The target is a Bacteriovoracales protein of the DOPA 4,5-dioxygenase family, or possibly one domain of it. The binding site consists mostly of loops, with a few residues from strands and helices.

Target sequence: MNITVLDYHVHLYYDENSIEFAKDLAHRCKEKFPIEIWHFHEKFVGPHPMWSVQLSVQTADFGRVFEWITLNHKHLIVFTHPNTGDDLLDHTDHAIWLGKSLDLNIDIFKKA

Starting minibinder, 80 residues: NNNRGQLPEKASELFTGLDEVAEALESSPDPDRRGLARLADIGAQYLSGYPPEDLPDDFDWAAFERGLRAFIRFARRVAQ

The two are predicted to dock like this:
Amino acid sequence: MNITVLDYHVHLYYDENSIEFAKDLAHRCKEKFPIEIWHFHEKFVGPHPMWSVQLSVQTADFGRVFEWITLNHKHLIVFTHPNTGDDLLDHTDHAIWLGKSLDLNIDIFKKA
Amino acid sequence: NNNRGQLPEKASELFTGLDEVAEALESSPDPDRRGLARLADIGAQYLSGYPPEDLPDDFDWAAFERGLRAFIRFARRVAQ
Repeated sequence: MNITVLDYHVHLYYDENSIEFAKDLAHRCKEKFPIEIWHFHEKFVGPHPMWSVQLSVQTADFGRVFEWITLNHKHLIVFTHPNTGDDLLDHTDHAIWLGKSLDLNIDIFKKA
Repeated sequence: NNNRGQLPEKASELFTGLDEVAEALESSPDPDRRGLARLADIGAQYLSGYPPEDLPDDFDWAAFERGLRAFIRFARRVAQ
């Protein structure tokens, strides 16, 4: 199977009580690694069943970034997937969860 | 590839504007104002990379961004 990973997306999930920890974690990560921090959503977007922020991570950095996040995420739920261009597979078969897993709204990826 | 926005910094600015518009107008007694709040929410779904409908291969994201900025400026004036 010749699937190309364009980058990795790491989603930090939070609520009103943990959003400040999520912001701190994301910024500490960016101080160490050249990640991109996207918008800290305070509403549900796409398939995500909690508020979330996306961190975009280059393939070359993923191993070290994921190791750091794994050791530092504490109580946050973290959803990580590669970006292969196949959104359905990336959010199902290719999913990596830290803490616990959640039910994503994947029906949005089953468009005609 | 579920985030189809252009740049993180520009996207966050636009999301903030869309959220402010939606919050300001979503409970208005005026149905036209509530409609603007719904358009802001739809815009946020497109910007987050989760469009509610399929996009053509040649979708012009730069024009979409310009339209969002114009929409936010207009809706902010309505909310004043």

The binder's first helix lies along target loop residues Glu36, Trp38, His39 and His41. Its second helix and the loop that follows meet the target from Lys43 to His48. All structures and outcomes here come from a predictive model, so real binding may differ. Each round ranks a variant against the running best, which at first is the starting design.

## Round 1: Gln6Met

What happens when Gln6Met replaces a polar amide with a thioether in the binder's opening loop? Predicted binding is improved, and the variant becomes the running best. Both side chains only graze target Trp38, so the contacts do not explain the gain.

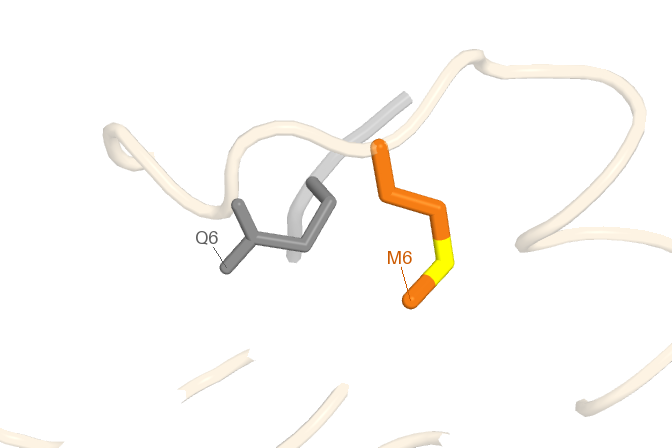
Gln6Met is shown with the old side chain in gray and the new in orange, while target residues, blue in other close-ups, are too distant to be drawn. Dashes in these pictures mark polar contacts in a single prediction; the text follows the consensus of the predictions, so the two can differ.

## Round 2: Ser48Asp

Does the second helix benefit from the negative charge of Ser48Asp? No, this variant is predicted to bind worse. The aspartate rests against target Val45, as the serine does, and adds a hydrogen bond to target His41. However, binder Gln45 loses its hydrogen bond to the backbone of target Gly46, which may cost more than the new bond supplies.

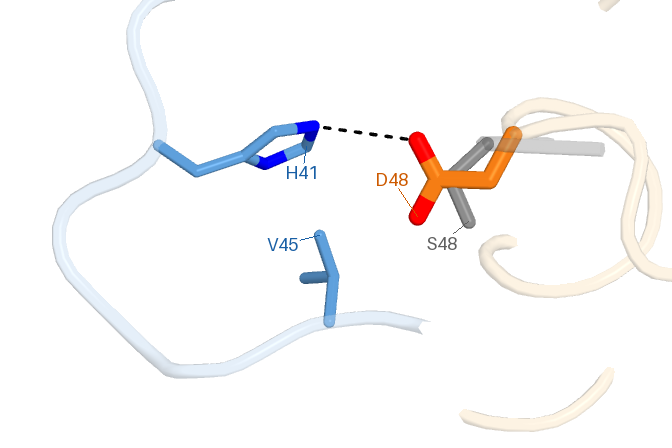
Ser48Asp is shown with target His41 and Val45.

## Round 3: Pro8Ala/Pro52Ala

What if Pro8Ala/Pro52Ala removes prolines from the first helix and the loop after the second? Predicted binding is greatly reduced. In the running best, Pro8 sits against target Glu36 and Trp38, while Pro52 just brushes target Lys111. The variant cannot be placed reliably on the target, and this round alone cannot separate the two mutations.

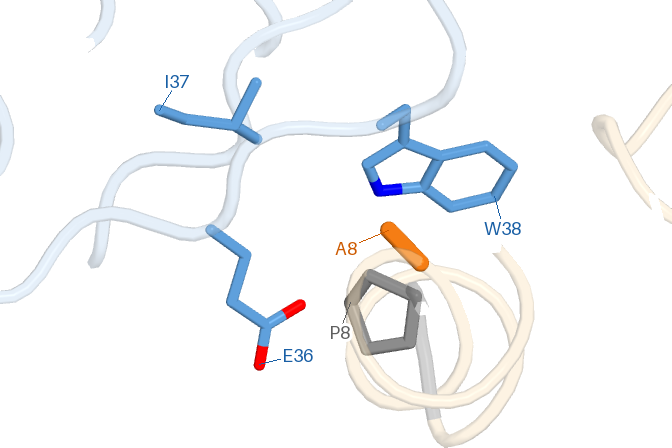
Pro8Ala is shown with target Glu36, Ile37 and Trp38.

## Round 4: Thr16Tyr

Will the aromatic ring of Thr16Tyr help the first helix? Predicted binding is essentially unchanged, so threonine stays. The tyrosine lies against target His39, which the threonine hardly reaches. A fuller contact does not necessarily make a better design.

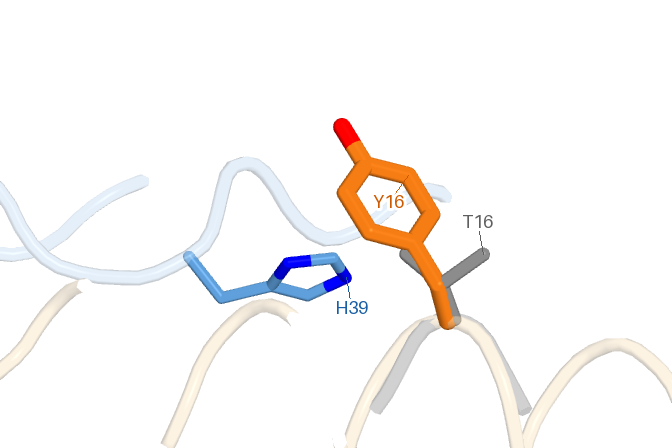
Thr16Tyr appears beside target His39.

## Round 5: Ala11Trp/Asp41Glu

How does the binder fare when Ala11Trp/Asp41Glu enlarges one side chain in each of the first two helices? It is predicted to bind much worse. Ala11 tucks against target Trp38, whereas the tryptophan replacing it finds no lasting contact. Asp41 forms a salt bridge with target Lys43, which the longer glutamate only skims despite carrying the same charge. Either loss, or both, could be responsible.

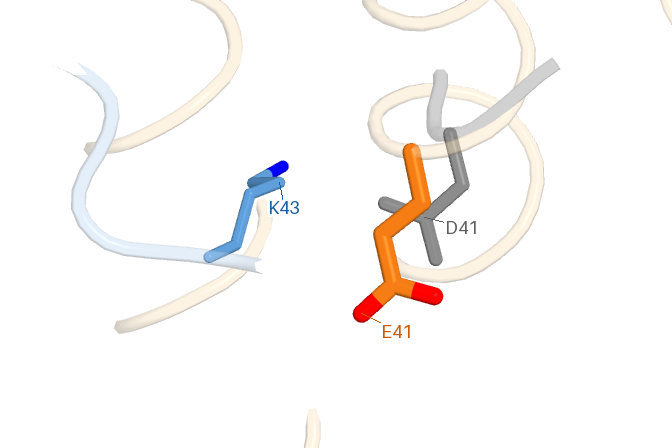
Asp41Glu appears beside target Lys43.

## Round 6: Asn1Ser/Tyr50Leu

What comes of Asn1Ser/Tyr50Leu, at the binder's tip and in the loop after the second helix? Predicted binding is sharply reduced. Beforehand, the backbone of Asn1 hydrogen-bonds to target His9. Tyr50 nestles among target Gly46, Pro47, His48, Ile108 and Phe109, and hydrogen-bonds to that histidine. The variant has no dependable bound position. Losing the tyrosine seems the likelier cause, but the pair does not isolate it.

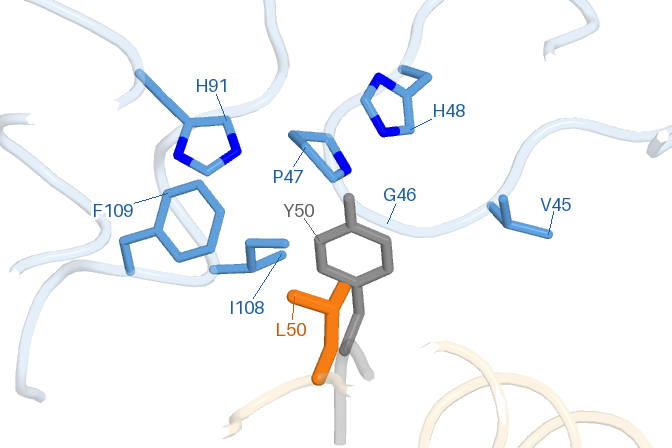
Tyr50Leu is shown with target residues including Gly46, Pro47, His48, Ile108 and Phe109.

## Round 7: Pro8Ala

And what does Pro8Ala do to the first helix on its own? The variant is predicted to bind far worse. Without the proline that meets target Glu36 and Trp38, the binder's placement again becomes uncertain. This mutation is enough for a large loss like that of round 3, though the effect of Pro52Ala remains unknown.

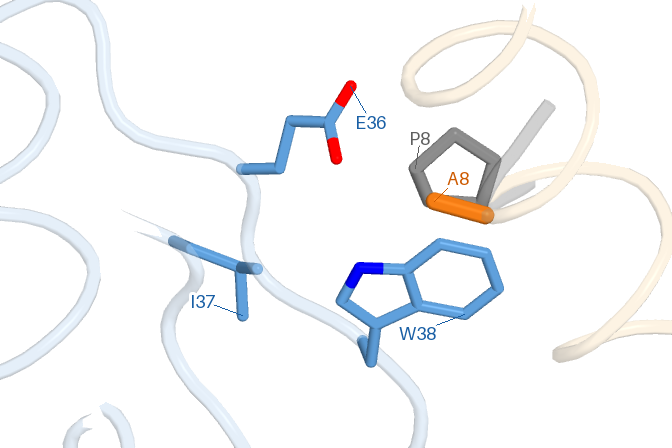
The Pro8Ala variant is laid onto the earlier design's pose, with target Glu36, Ile37 and Trp38.

## Round 8: Asn2Met

Does another methionine in the opening loop, from Asn2Met, make a difference? Predicted binding is about the same, and the mutation is not kept. In the running best, Asn2 has only a glancing contact with target His9, and methionine finds no stable partner. This side chain probably contributes little.

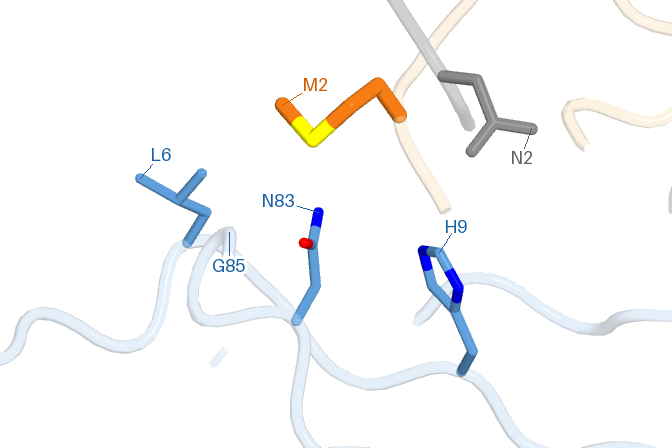
Asn2Met is shown with target Leu6, His9, Asn83 and Gly85.

## Round 9: Tyr50Gly

What if Tyr50Gly removes this loop residue's side chain altogether? Predicted binding is greatly reduced, and no reliable bound arrangement emerges. Glycine has no ring to set against target Gly46, Pro47, His48, Ile108 and Phe109, and no hydroxyl for hydrogen bonding. Because the mutation stands alone, it supports the idea that Tyr50 is an anchor.

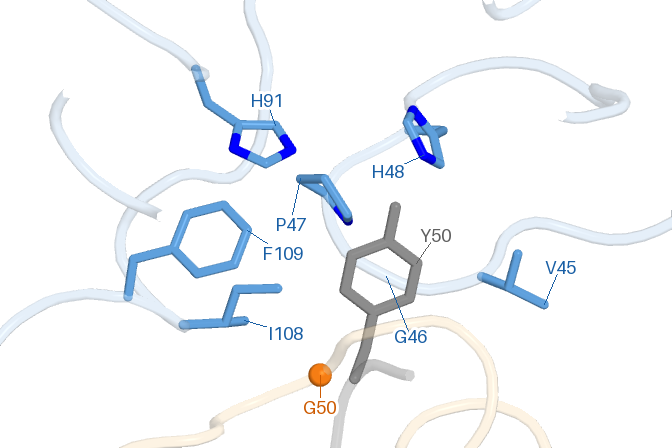
Tyr50Gly is shown with target residues including Gly46, Pro47, His48, Ile108 and Phe109.

## Round 10: Pro8Phe

Can a larger ring serve the first helix, as in Pro8Phe? The variant is predicted to bind worse, though the loss is smaller than with alanine. Phenylalanine keeps the contacts with target Glu36 and Trp38 and even adds target Ile37. The contacts alone do not explain the loss, so proline's compact shape or its restraint on the backbone may be what matters.

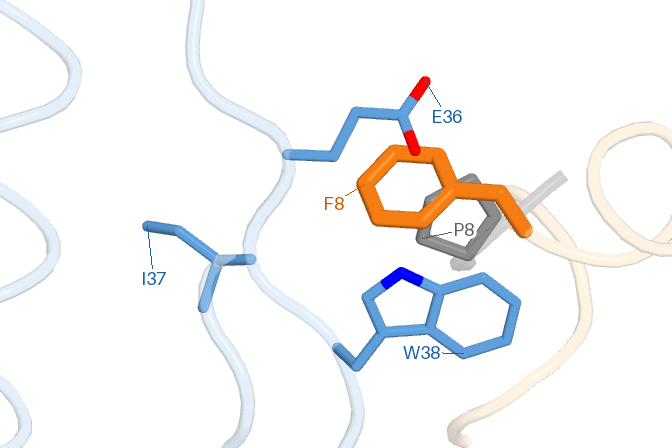
Pro8Phe appears with target Glu36, Ile37 and Trp38.

## Round 11: Leu7Ser/Asp54Pro

What follows from Leu7Ser/Asp54Pro, in the opening loop and the loop after the second helix? Predicted binding is improved, and both mutations join Met6 in the running best. Ser7 lightly touches target Trp38, where leucine has no consistent contact, while Pro54 gives up the aspartate's salt bridge with target Lys111. A more polar opening loop or a stiffer later loop might outweigh that loss, but neither mutation is tested alone.

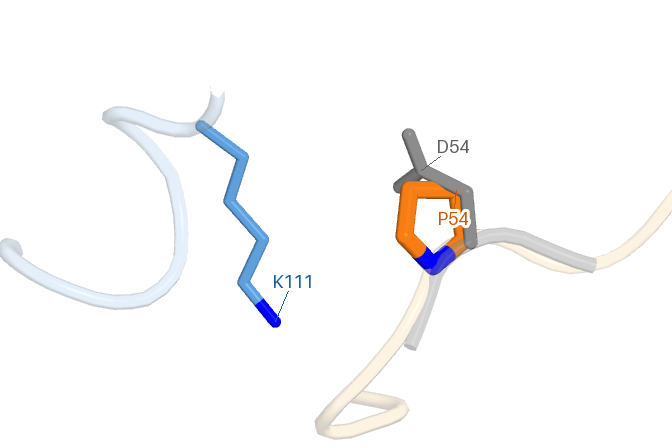
Asp54Pro is shown with target Lys111.

## Round 12: Phe15Ile

How does the first helix take Phe15Ile, which trades a flat ring for a smaller, branched side chain? This variant is predicted to bind better and becomes the running best. Isoleucine presses against target His39 and His41, just as phenylalanine does, and binder Tyr50 now also packs against target Val45. The smaller residue may let the binder settle more snugly along the target loop.

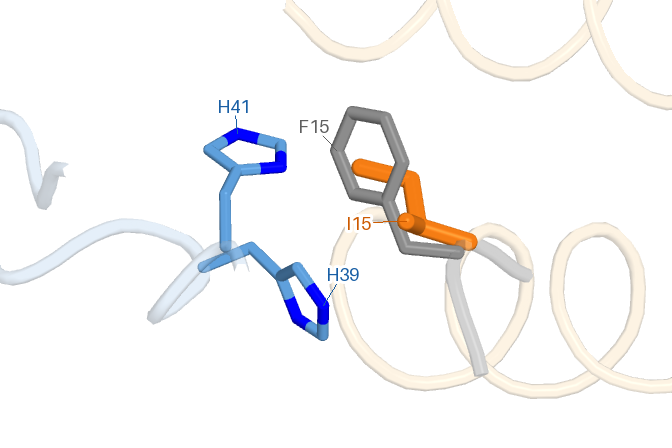
Phe15Ile appears with target His39 and His41.

## Round 13: Gln45Phe

Would the second helix do better with a ring in place of an amide, through Gln45Phe? No, predicted binding is reduced. Glutamine hydrogen-bonds to the backbone of target Gly46. The phenylalanine side chain cannot, and only brushes target Val45 and Gly46. A hydrogen bond that the running best makes between binder Arg4 and target Gln54 also disappears. These lost polar contacts plausibly explain the result.

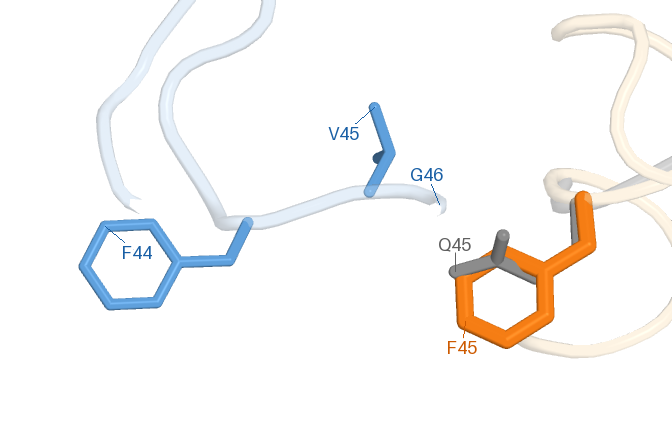
Gln45Phe is shown with target Phe44, Val45 and Gly46.

## Round 14: Met6Phe/Pro8Met

What about Met6Phe/Pro8Met, which puts larger nonpolar residues in the opening loop and first helix? The pair is predicted to bind worse. Phe6 loses the faint contact with target Trp38, while Met8 still meets target Glu36 and Trp38. Elsewhere, binder Arg4 loses its bond to target Gln54, and binder Ala11 no longer packs against target Trp38. This end of the binder may shift, through either mutation or both.

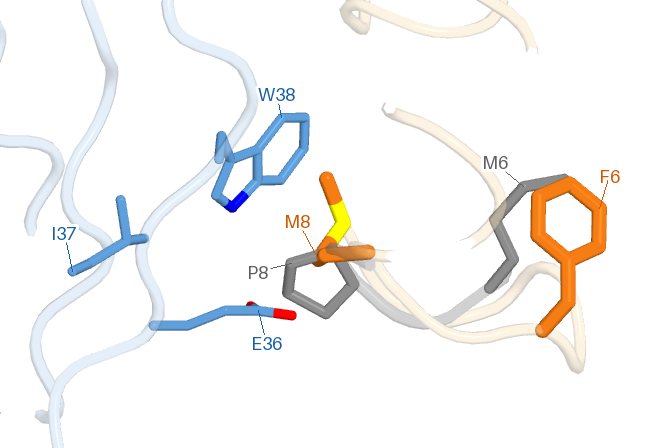
Met6Phe/Pro8Met is shown with target Glu36, Ile37 and Trp38.

## Round 15: Met6Leu

Does it matter if Met6Leu puts a branched side chain in the opening loop? Predicted binding is effectively unchanged, and methionine stays. Each residue only grazes target Trp38, and these two nonpolar side chains of similar size appear interchangeable here.

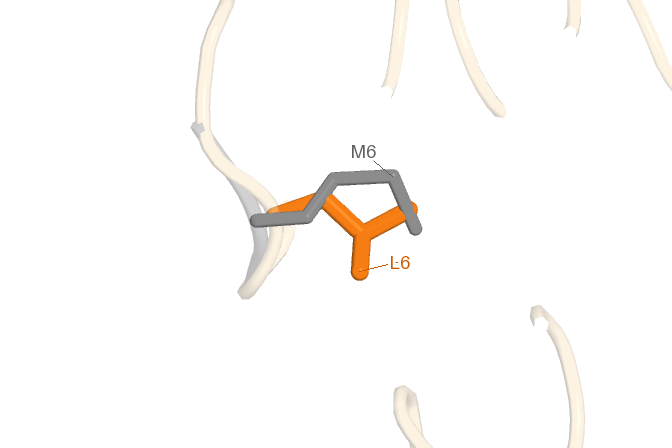
Met6Leu is shown with no target residue near enough to be drawn.

## Round 16: Asn1Gln

What does Asn1Gln achieve by lengthening the side chain at the binder's tip? It leaves predicted binding about the same and is not carried forward. Asparagine just reaches target Asn83 and Asp87, whereas glutamine rests against Asp87. Binder Ser48 also gains a hydrogen bond to target His41. As in round 4, added contacts bring no clear benefit.

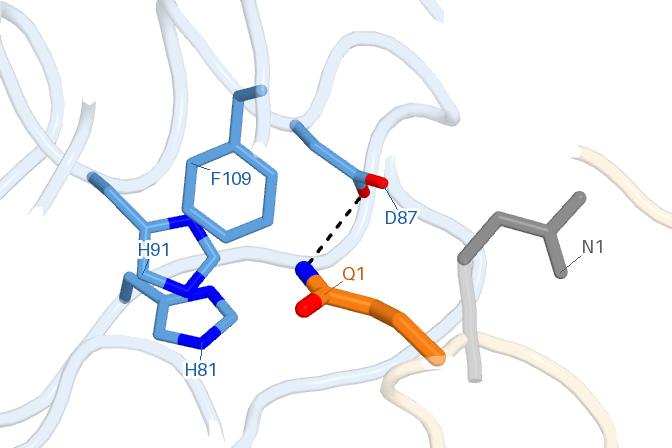
Asn1Gln is shown with the old binder laid onto the new pose, near target His81, Asp87, His91 and Phe109.

## Round 17: Pro8Asp

How does the first helix respond to an acidic residue from Pro8Asp? Predicted binding is reduced. Aspartate loses the proline's packing against target Trp38 and remains against target Glu36, where the two negative charges probably repel. Binder Ser48 gains a hydrogen bond to target His41, but binder Arg4 and Ala11 lose their respective contacts with target Gln54 and Trp38.

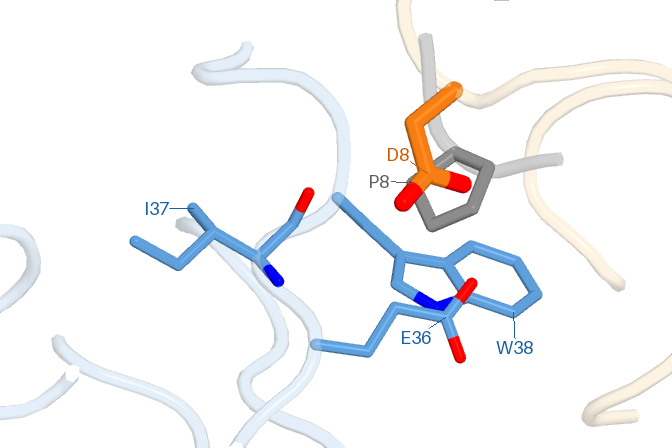
Pro8Asp appears with target Glu36, Ile37 and Trp38.

## The best design and what the target favors

The highest-ranked variant is that of round 12, carrying Gln6Met/Leu7Ser/Phe15Ile/Asp54Pro. It is predicted to bind far better than the starting design, and its interface is modelled with confidence.

Its sequence: NNNRGMSPEKASELITGLDEVAEALESSPDPDRRGLARLADIGAQYLSGYPPEPLPDDFDWAAFERGLRAFIRFARRVAQ

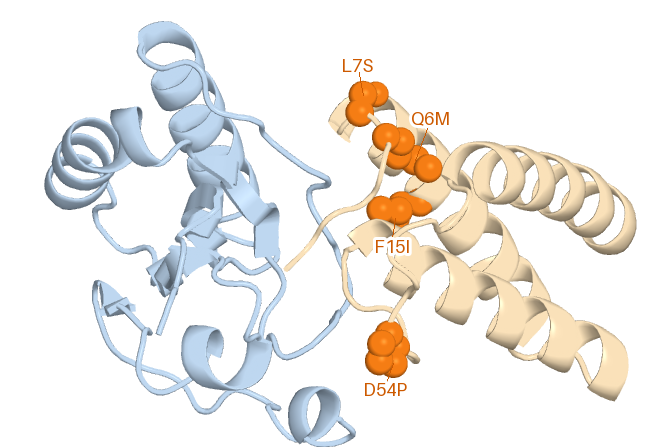
The whole final complex is shown with the target in pale blue, the binder in pale orange and the side chains that differ from the start as orange spheres.

So what does this target want from a binder? Above all, the predictions favor proline at binder position 8, against target Glu36 and Trp38, and tyrosine at position 50, against target Val45 to His48 and Phe109. They prefer isoleucine to phenylalanine at position 15, beside target His39 and His41, and a hydrogen-bonding glutamine at position 45 for the backbone of target Gly46. At the edge of the interface, they favor methionine or leucine at binder position 6, and Ser7 with Pro54 as a pair.

The best model also sets binder Ala11 against target Trp38, hydrogen-bonds binder Arg4 and Ser12 to target Gln54 and His39 respectively, and pairs the acidic binder residues Asp19 and Asp41 with target Lys43. None of these is tested singly.

The predictions argue against replacing binder Pro8 or Tyr50, placing aspartate at position 48 or phenylalanine at position 45, and enlarging positions 11 and 41 together. They tend to favor preserving the existing fit and hydrogen bonds along the target loop over simply adding bulk or contacts.